The target is the RICIN domain-containing protein of Streptomyces lavendulae.

Target sequence: MKRYAKKLVVLSVALMTIGFAPSTAQAASGQNIQNGNGLCLDSGTYMDQSVSDQACNLGPYQAWGFKNVGTWNGYQVYQLWNGAHGCLDDPSYDAPTTHACNGGDYQHWALIPYGSSFMLENVHFHNGCIYADYSGVGGVRTGFCDYSSKALWHHL

Starting minibinder, the first baseline: SAEKDREQEEEAKAMLESLRKQRDGGAKEFSNDGVPLTRANAEALMSRLEARLAELDEKKRRR

All structures and effects on binding here are computed estimates, presumably reasonable but not measured.

## Round 1: N32H

Problem: In the binder's first strand, N32 hydrogen-bonds to the backbone of target D146. What does N32H do?

Solution: It is predicted to diminish binding and is discarded. Histidine still hydrogen-bonds to D146, but no longer to its backbone, perhaps because the ring fits less well.

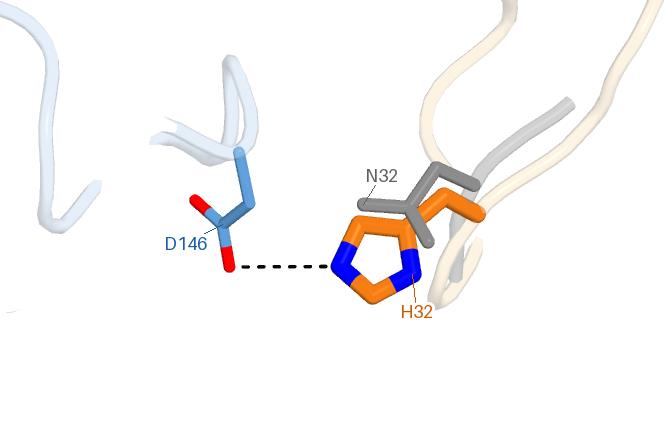
N32H near target D146, with the old side chain gray, the new one orange and the target blue. Only one of the repeated predictions is pictured each time, with dashes for its possible hydrogen bonds; some don't hold up in repeat predictions, and the text doesn't count them.

## Round 2: P36D

Problem: P36, in the binder's second strand, makes a backbone hydrogen bond to target Y114. How does P36D fare?

Solution: Predicted binding is weaker, so proline stays. The bond survives, leaving the contacts no help in explaining this; proline's rigidity may matter.

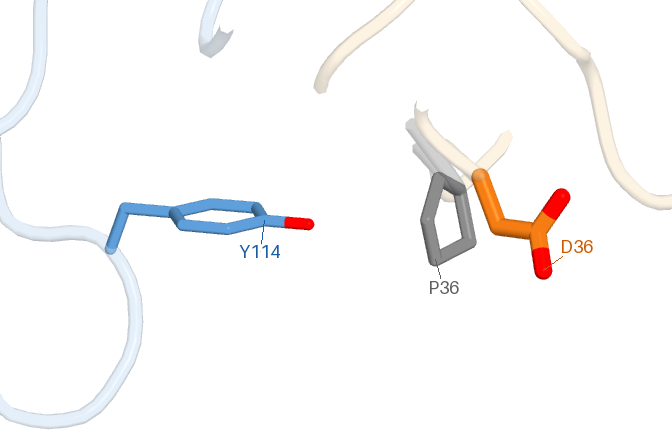
P36D beside target Y114.

## Round 3: R52W

Problem: R52, in the binder's second helix, rests against target Y93 and N127. What follows from R52W?

Solution: The variant comes out far behind in the prediction. Tryptophan hydrogen-bonds to Y93 and reaches F144 but leaves N127. Its bulk probably shifts the binder, as Q8 loses target Y93, and A51 and E55 stop leaning on target H126.

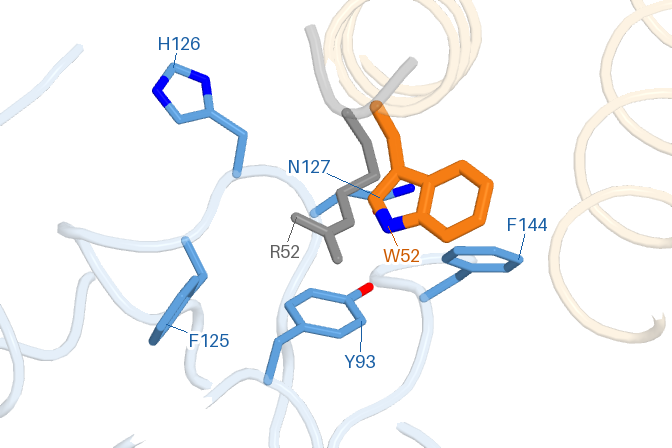
R52W with target Y93, F125, H126, N127 and F144.

## Round 4: R52P

Problem: The baseline retains R52 against target Y93 and N127. What about R52P?

Solution: It is a far poorer predicted binder, and cannot be placed reliably on the target. Proline likely disrupts the helix.

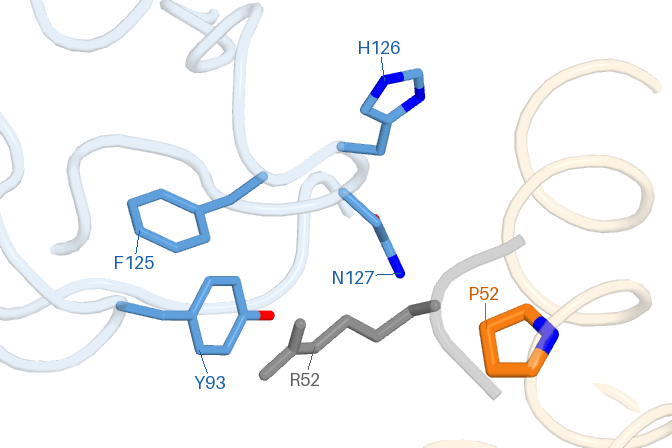
R52P with target Y93, F125, H126 and N127.

## Round 5: L45H

Problem: L45, in the binder's second helix, lies against target D146 and Y147. How does L45H compare?

Solution: It is expected to hurt. Histidine keeps D146 and hydrogen-bonds to the target's C145 backbone, but this apparently cannot offset losing Y147 and binder M15's contact with D146.

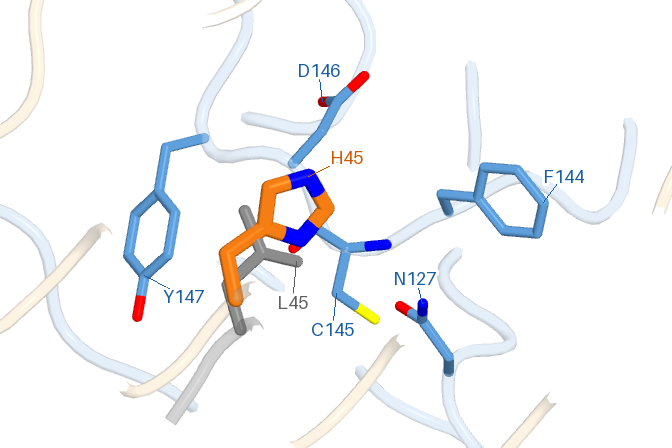
L45H with target N127, F144, C145, D146 and Y147.

## Round 6: L45N

Problem: With L45 still touching target D146 and Y147, what does L45N do?

Solution: Predicted binding weakens. Asparagine only grazes target C145, D146 and Y147, and binder M15 and N32 lose their hold on D146. It seems too short to replace leucine's packing with a useful bond.

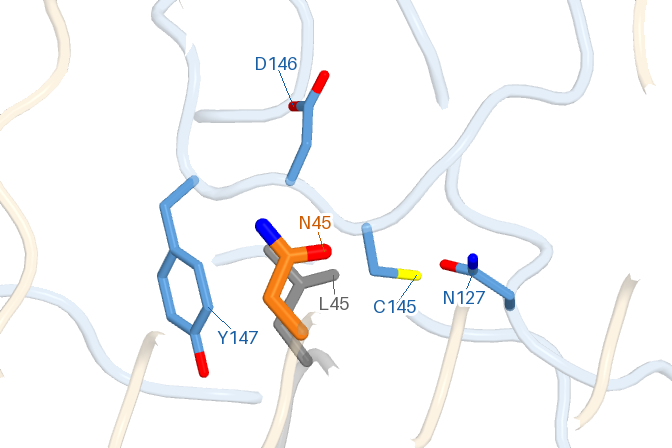
L45N with target N127, C145, D146 and Y147.

## Round 7: V35M

Problem: V35, in the binder's second strand, contacts target Y147. What is the effect of V35M?

Solution: The prediction hardly moves, and valine stays. Methionine meets target Y114 instead, plausibly an even trade between tyrosines.

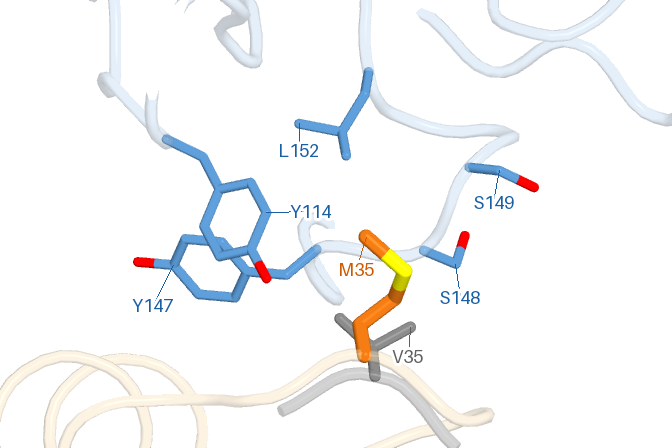
V35M with target Y114, Y147, S148, S149 and L152.

## Round 8: M15I

Problem: M15, in the binder's first helix, nestles against target F144 and D146. How does M15I fare?

Solution: It is predicted to diminish binding sharply, despite a new salt bridge from binder E11 to target R141. Shorter, branched isoleucine only brushes F144 and D146, and binder A51 and E55 lose their packing with target H126. Methionine's reach probably helps seat the binder.

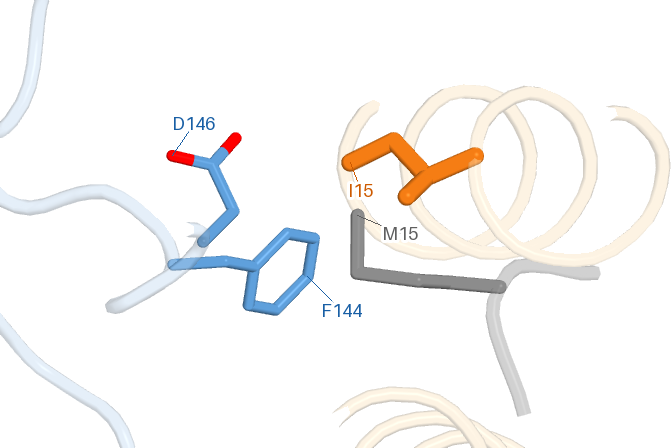
M15I beside target F144 and D146.

## Round 9: L45E

Problem: Binder L45 sits against target D146 and Y147. What happens with L45E?

Solution: It is predicted to boost binding and becomes the baseline. Glutamate gives up leucine's packing, and binder N32 loses its bond to D146, but E45 hydrogen-bonds to target N127. Neither histidine nor asparagine makes that bond, which may explain the gain.

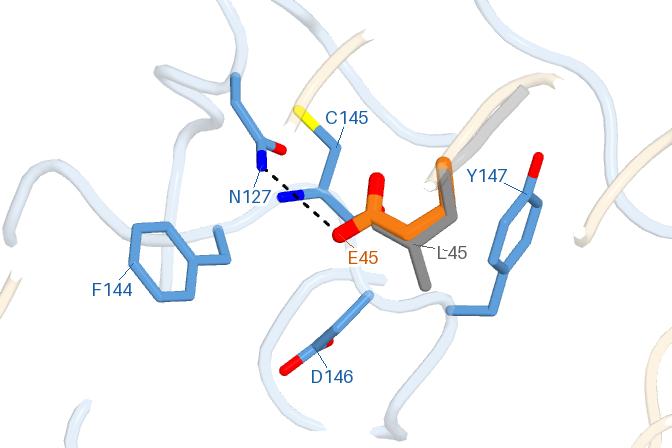
L45E with target N127, F144, C145, D146 and Y147.

## Round 10: E11A

Problem: E11, in the binder's first helix, touches target F144. What does E11A change?

Solution: Predicted binding is about the same, and E11 stays. Alanine also touches F144, suggesting that the charged tip adds little.

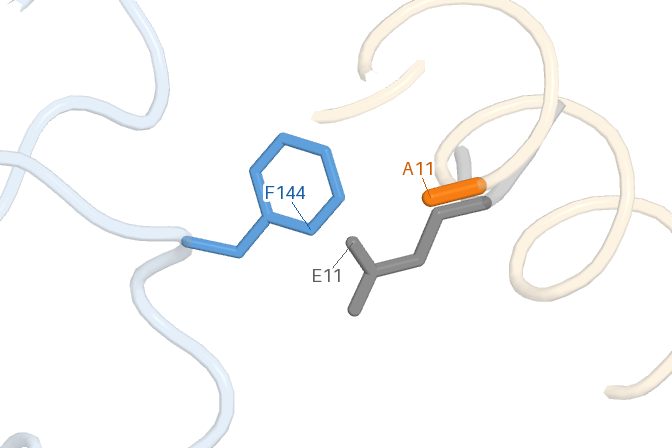
E11A beside target F144.

## Round 11: N32D

Problem: Binder N32 now only skims target D146. How does N32D compare?

Solution: It comes out level in the prediction and is not kept. Aspartate is equally loose against D146. Binder E45 trades target N127 for Y147 while V35 gains target Y114, changes that may cancel.

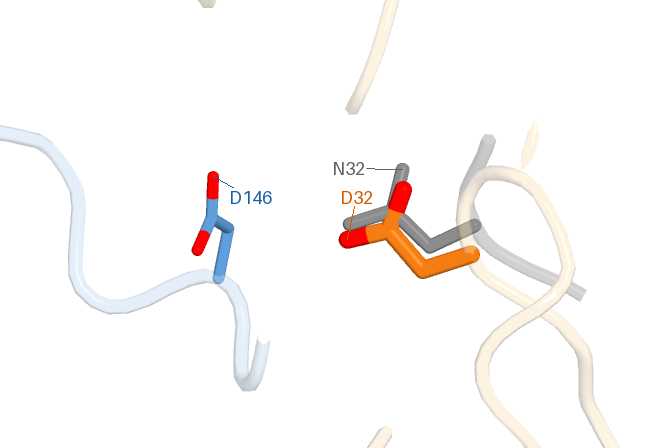
N32D beside target D146.

## Round 12: Q8N

Problem: Q8, in the binder's first helix, contacts target Y93 and F144. What follows from Q8N?

Solution: It is expected to hurt badly. Asparagine keeps F144 but, probably being too short, loses Y93. Binder R52 picks up new contacts, while hydrogen bonds from E45 to target N127 and from E55 to the target's H126 backbone disappear.

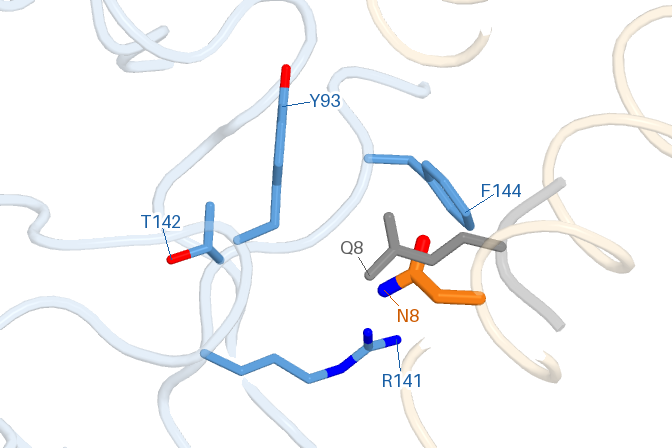
Q8N with target Y93, R141, T142 and F144.

## Round 13: N41Q

Problem: N41, in the binder's second helix, leans on target Y147. What does N41Q do?

Solution: The variant is a better predicted binder and becomes the baseline, carrying L45E+N41Q. Glutamine's extra length likely lets it span target Y114 and Y147, and binder N32 regains its bond to the target's D146 backbone.

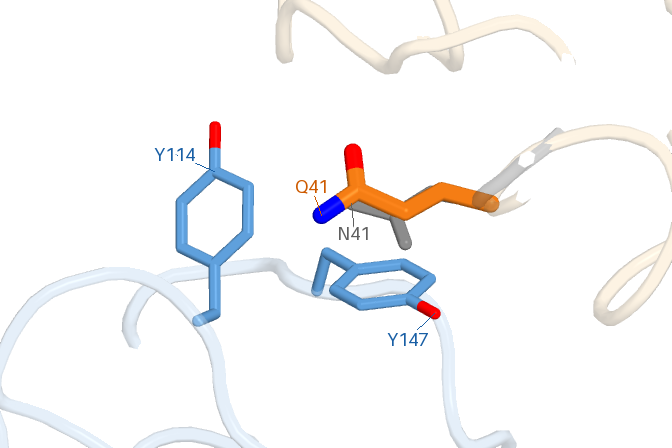
N41Q with target Y114 and Y147.

## Round 14: E55Q

Problem: E55, in the binder's second helix, touches target F125 and H126 and hydrogen-bonds to H126's side chain and backbone. How does E55Q fare?

Solution: Predicted binding is essentially unchanged, so E55 stays. Glutamine still lies against H126 and bonds to the backbone of target H124 and H126, suggesting that the charge is dispensable.

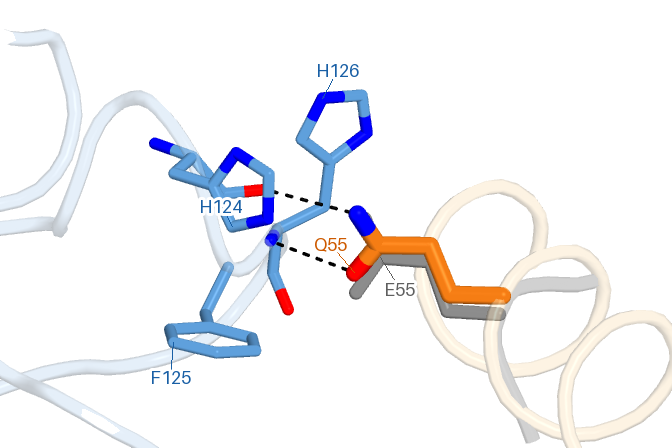
E55Q with target H124, F125 and H126.

## Round 15: E45M

Problem: Binder E45 hydrogen-bonds to target N127. What is the effect of E45M?

Solution: It comes out behind in the prediction. Methionine restores leucine-like packing with target D146 and Y147 but lacks the N127 bond, which again seems more valuable. Binder R48 also loses its contact with target I112 and its bond to Y147, though it gains a salt bridge to target E121.

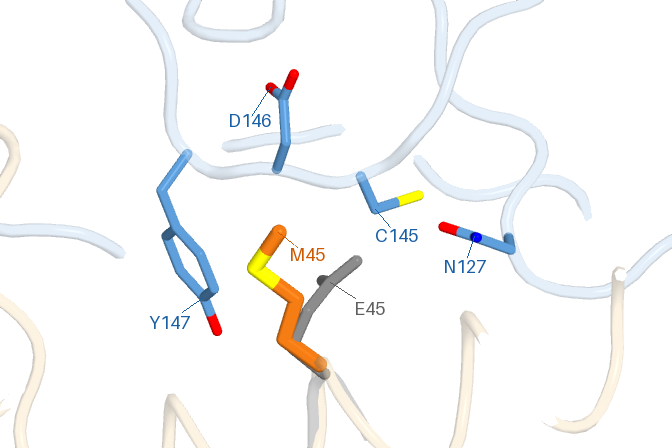
E45M with target N127, C145, D146 and Y147.

## Round 16: R52K

Problem: Binder R52 still meets target Y93 and N127. How does R52K compare?

Solution: Predicted binding is weaker. Lysine keeps Y93 but swaps N127 for target H126, and binder E55 loses its bond to the H126 side chain. Arginine's broad, flat tip probably matters beyond its charge.

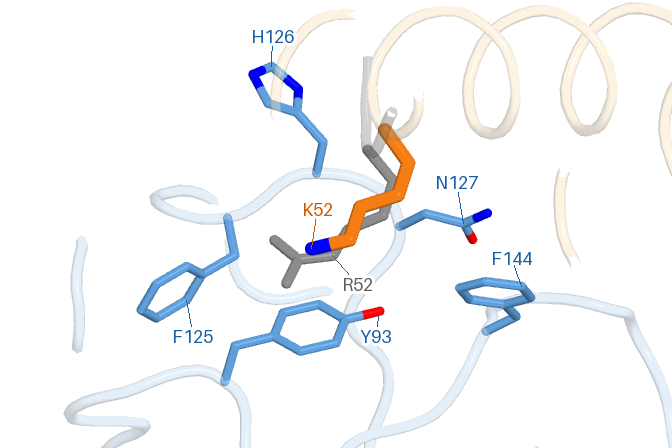
R52K with target Y93, F125, H126, N127 and F144.

## Round 17: D57E

Problem: D57, in the binder's second helix, has no lasting contact with the target. What does D57E do?

Solution: It makes no clear difference to predicted binding and is not kept, probably because glutamate also stays off the target.

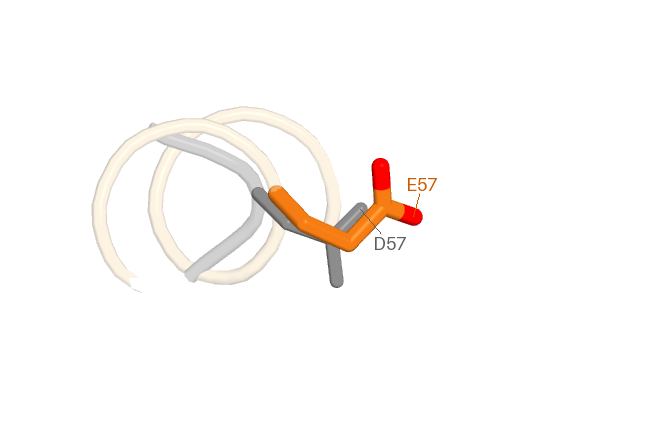
D57E, with no target residue close enough to draw.

## What the predictions favor

The best design, L45E+N41Q, is a better predicted binder than the start, and its interface is modelled with confidence.

Final sequence: SAEKDREQEEEAKAMLESLRKQRDGGAKEFSNDGVPLTRAQAEAEMSRLEARLAELDEKKRRR

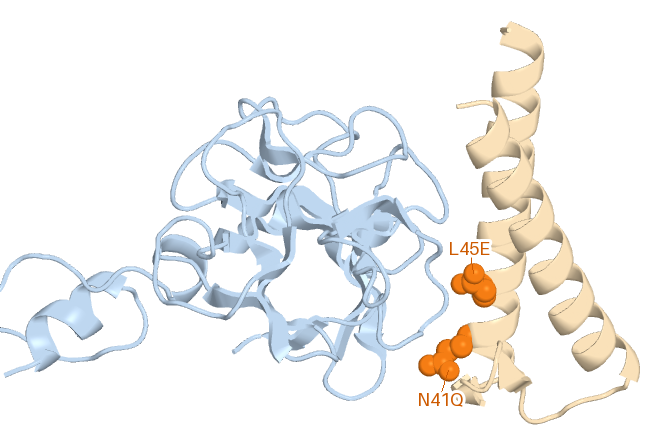
The final complex, with the target pale blue, the binder pale orange and the changed side chains as orange spheres.

The predictions favor long side chains that reach the target's aromatic residues. In the binder's first helix, these are Q8 for target Y93 and M15 for target F144; shorter replacements are expected to cost heavily. In the second helix, glutamine at 41 spans target Y114 and Y147, glutamate at 45 bonds to target N127, and arginine at 52 lies against target Y93 and N127. Binder R48 and E55 add hydrogen bonds around the target's H126–N127 loop, although R48 is untested.

Binder positions 11, 35, 55 and 57 tolerate the substitutions tried, and 32 tolerates aspartate. The predictions argue against histidine at 32, aspartate in place of P36, histidine, asparagine or a hydrophobic side chain at 45, and lysine or especially tryptophan or proline at 52.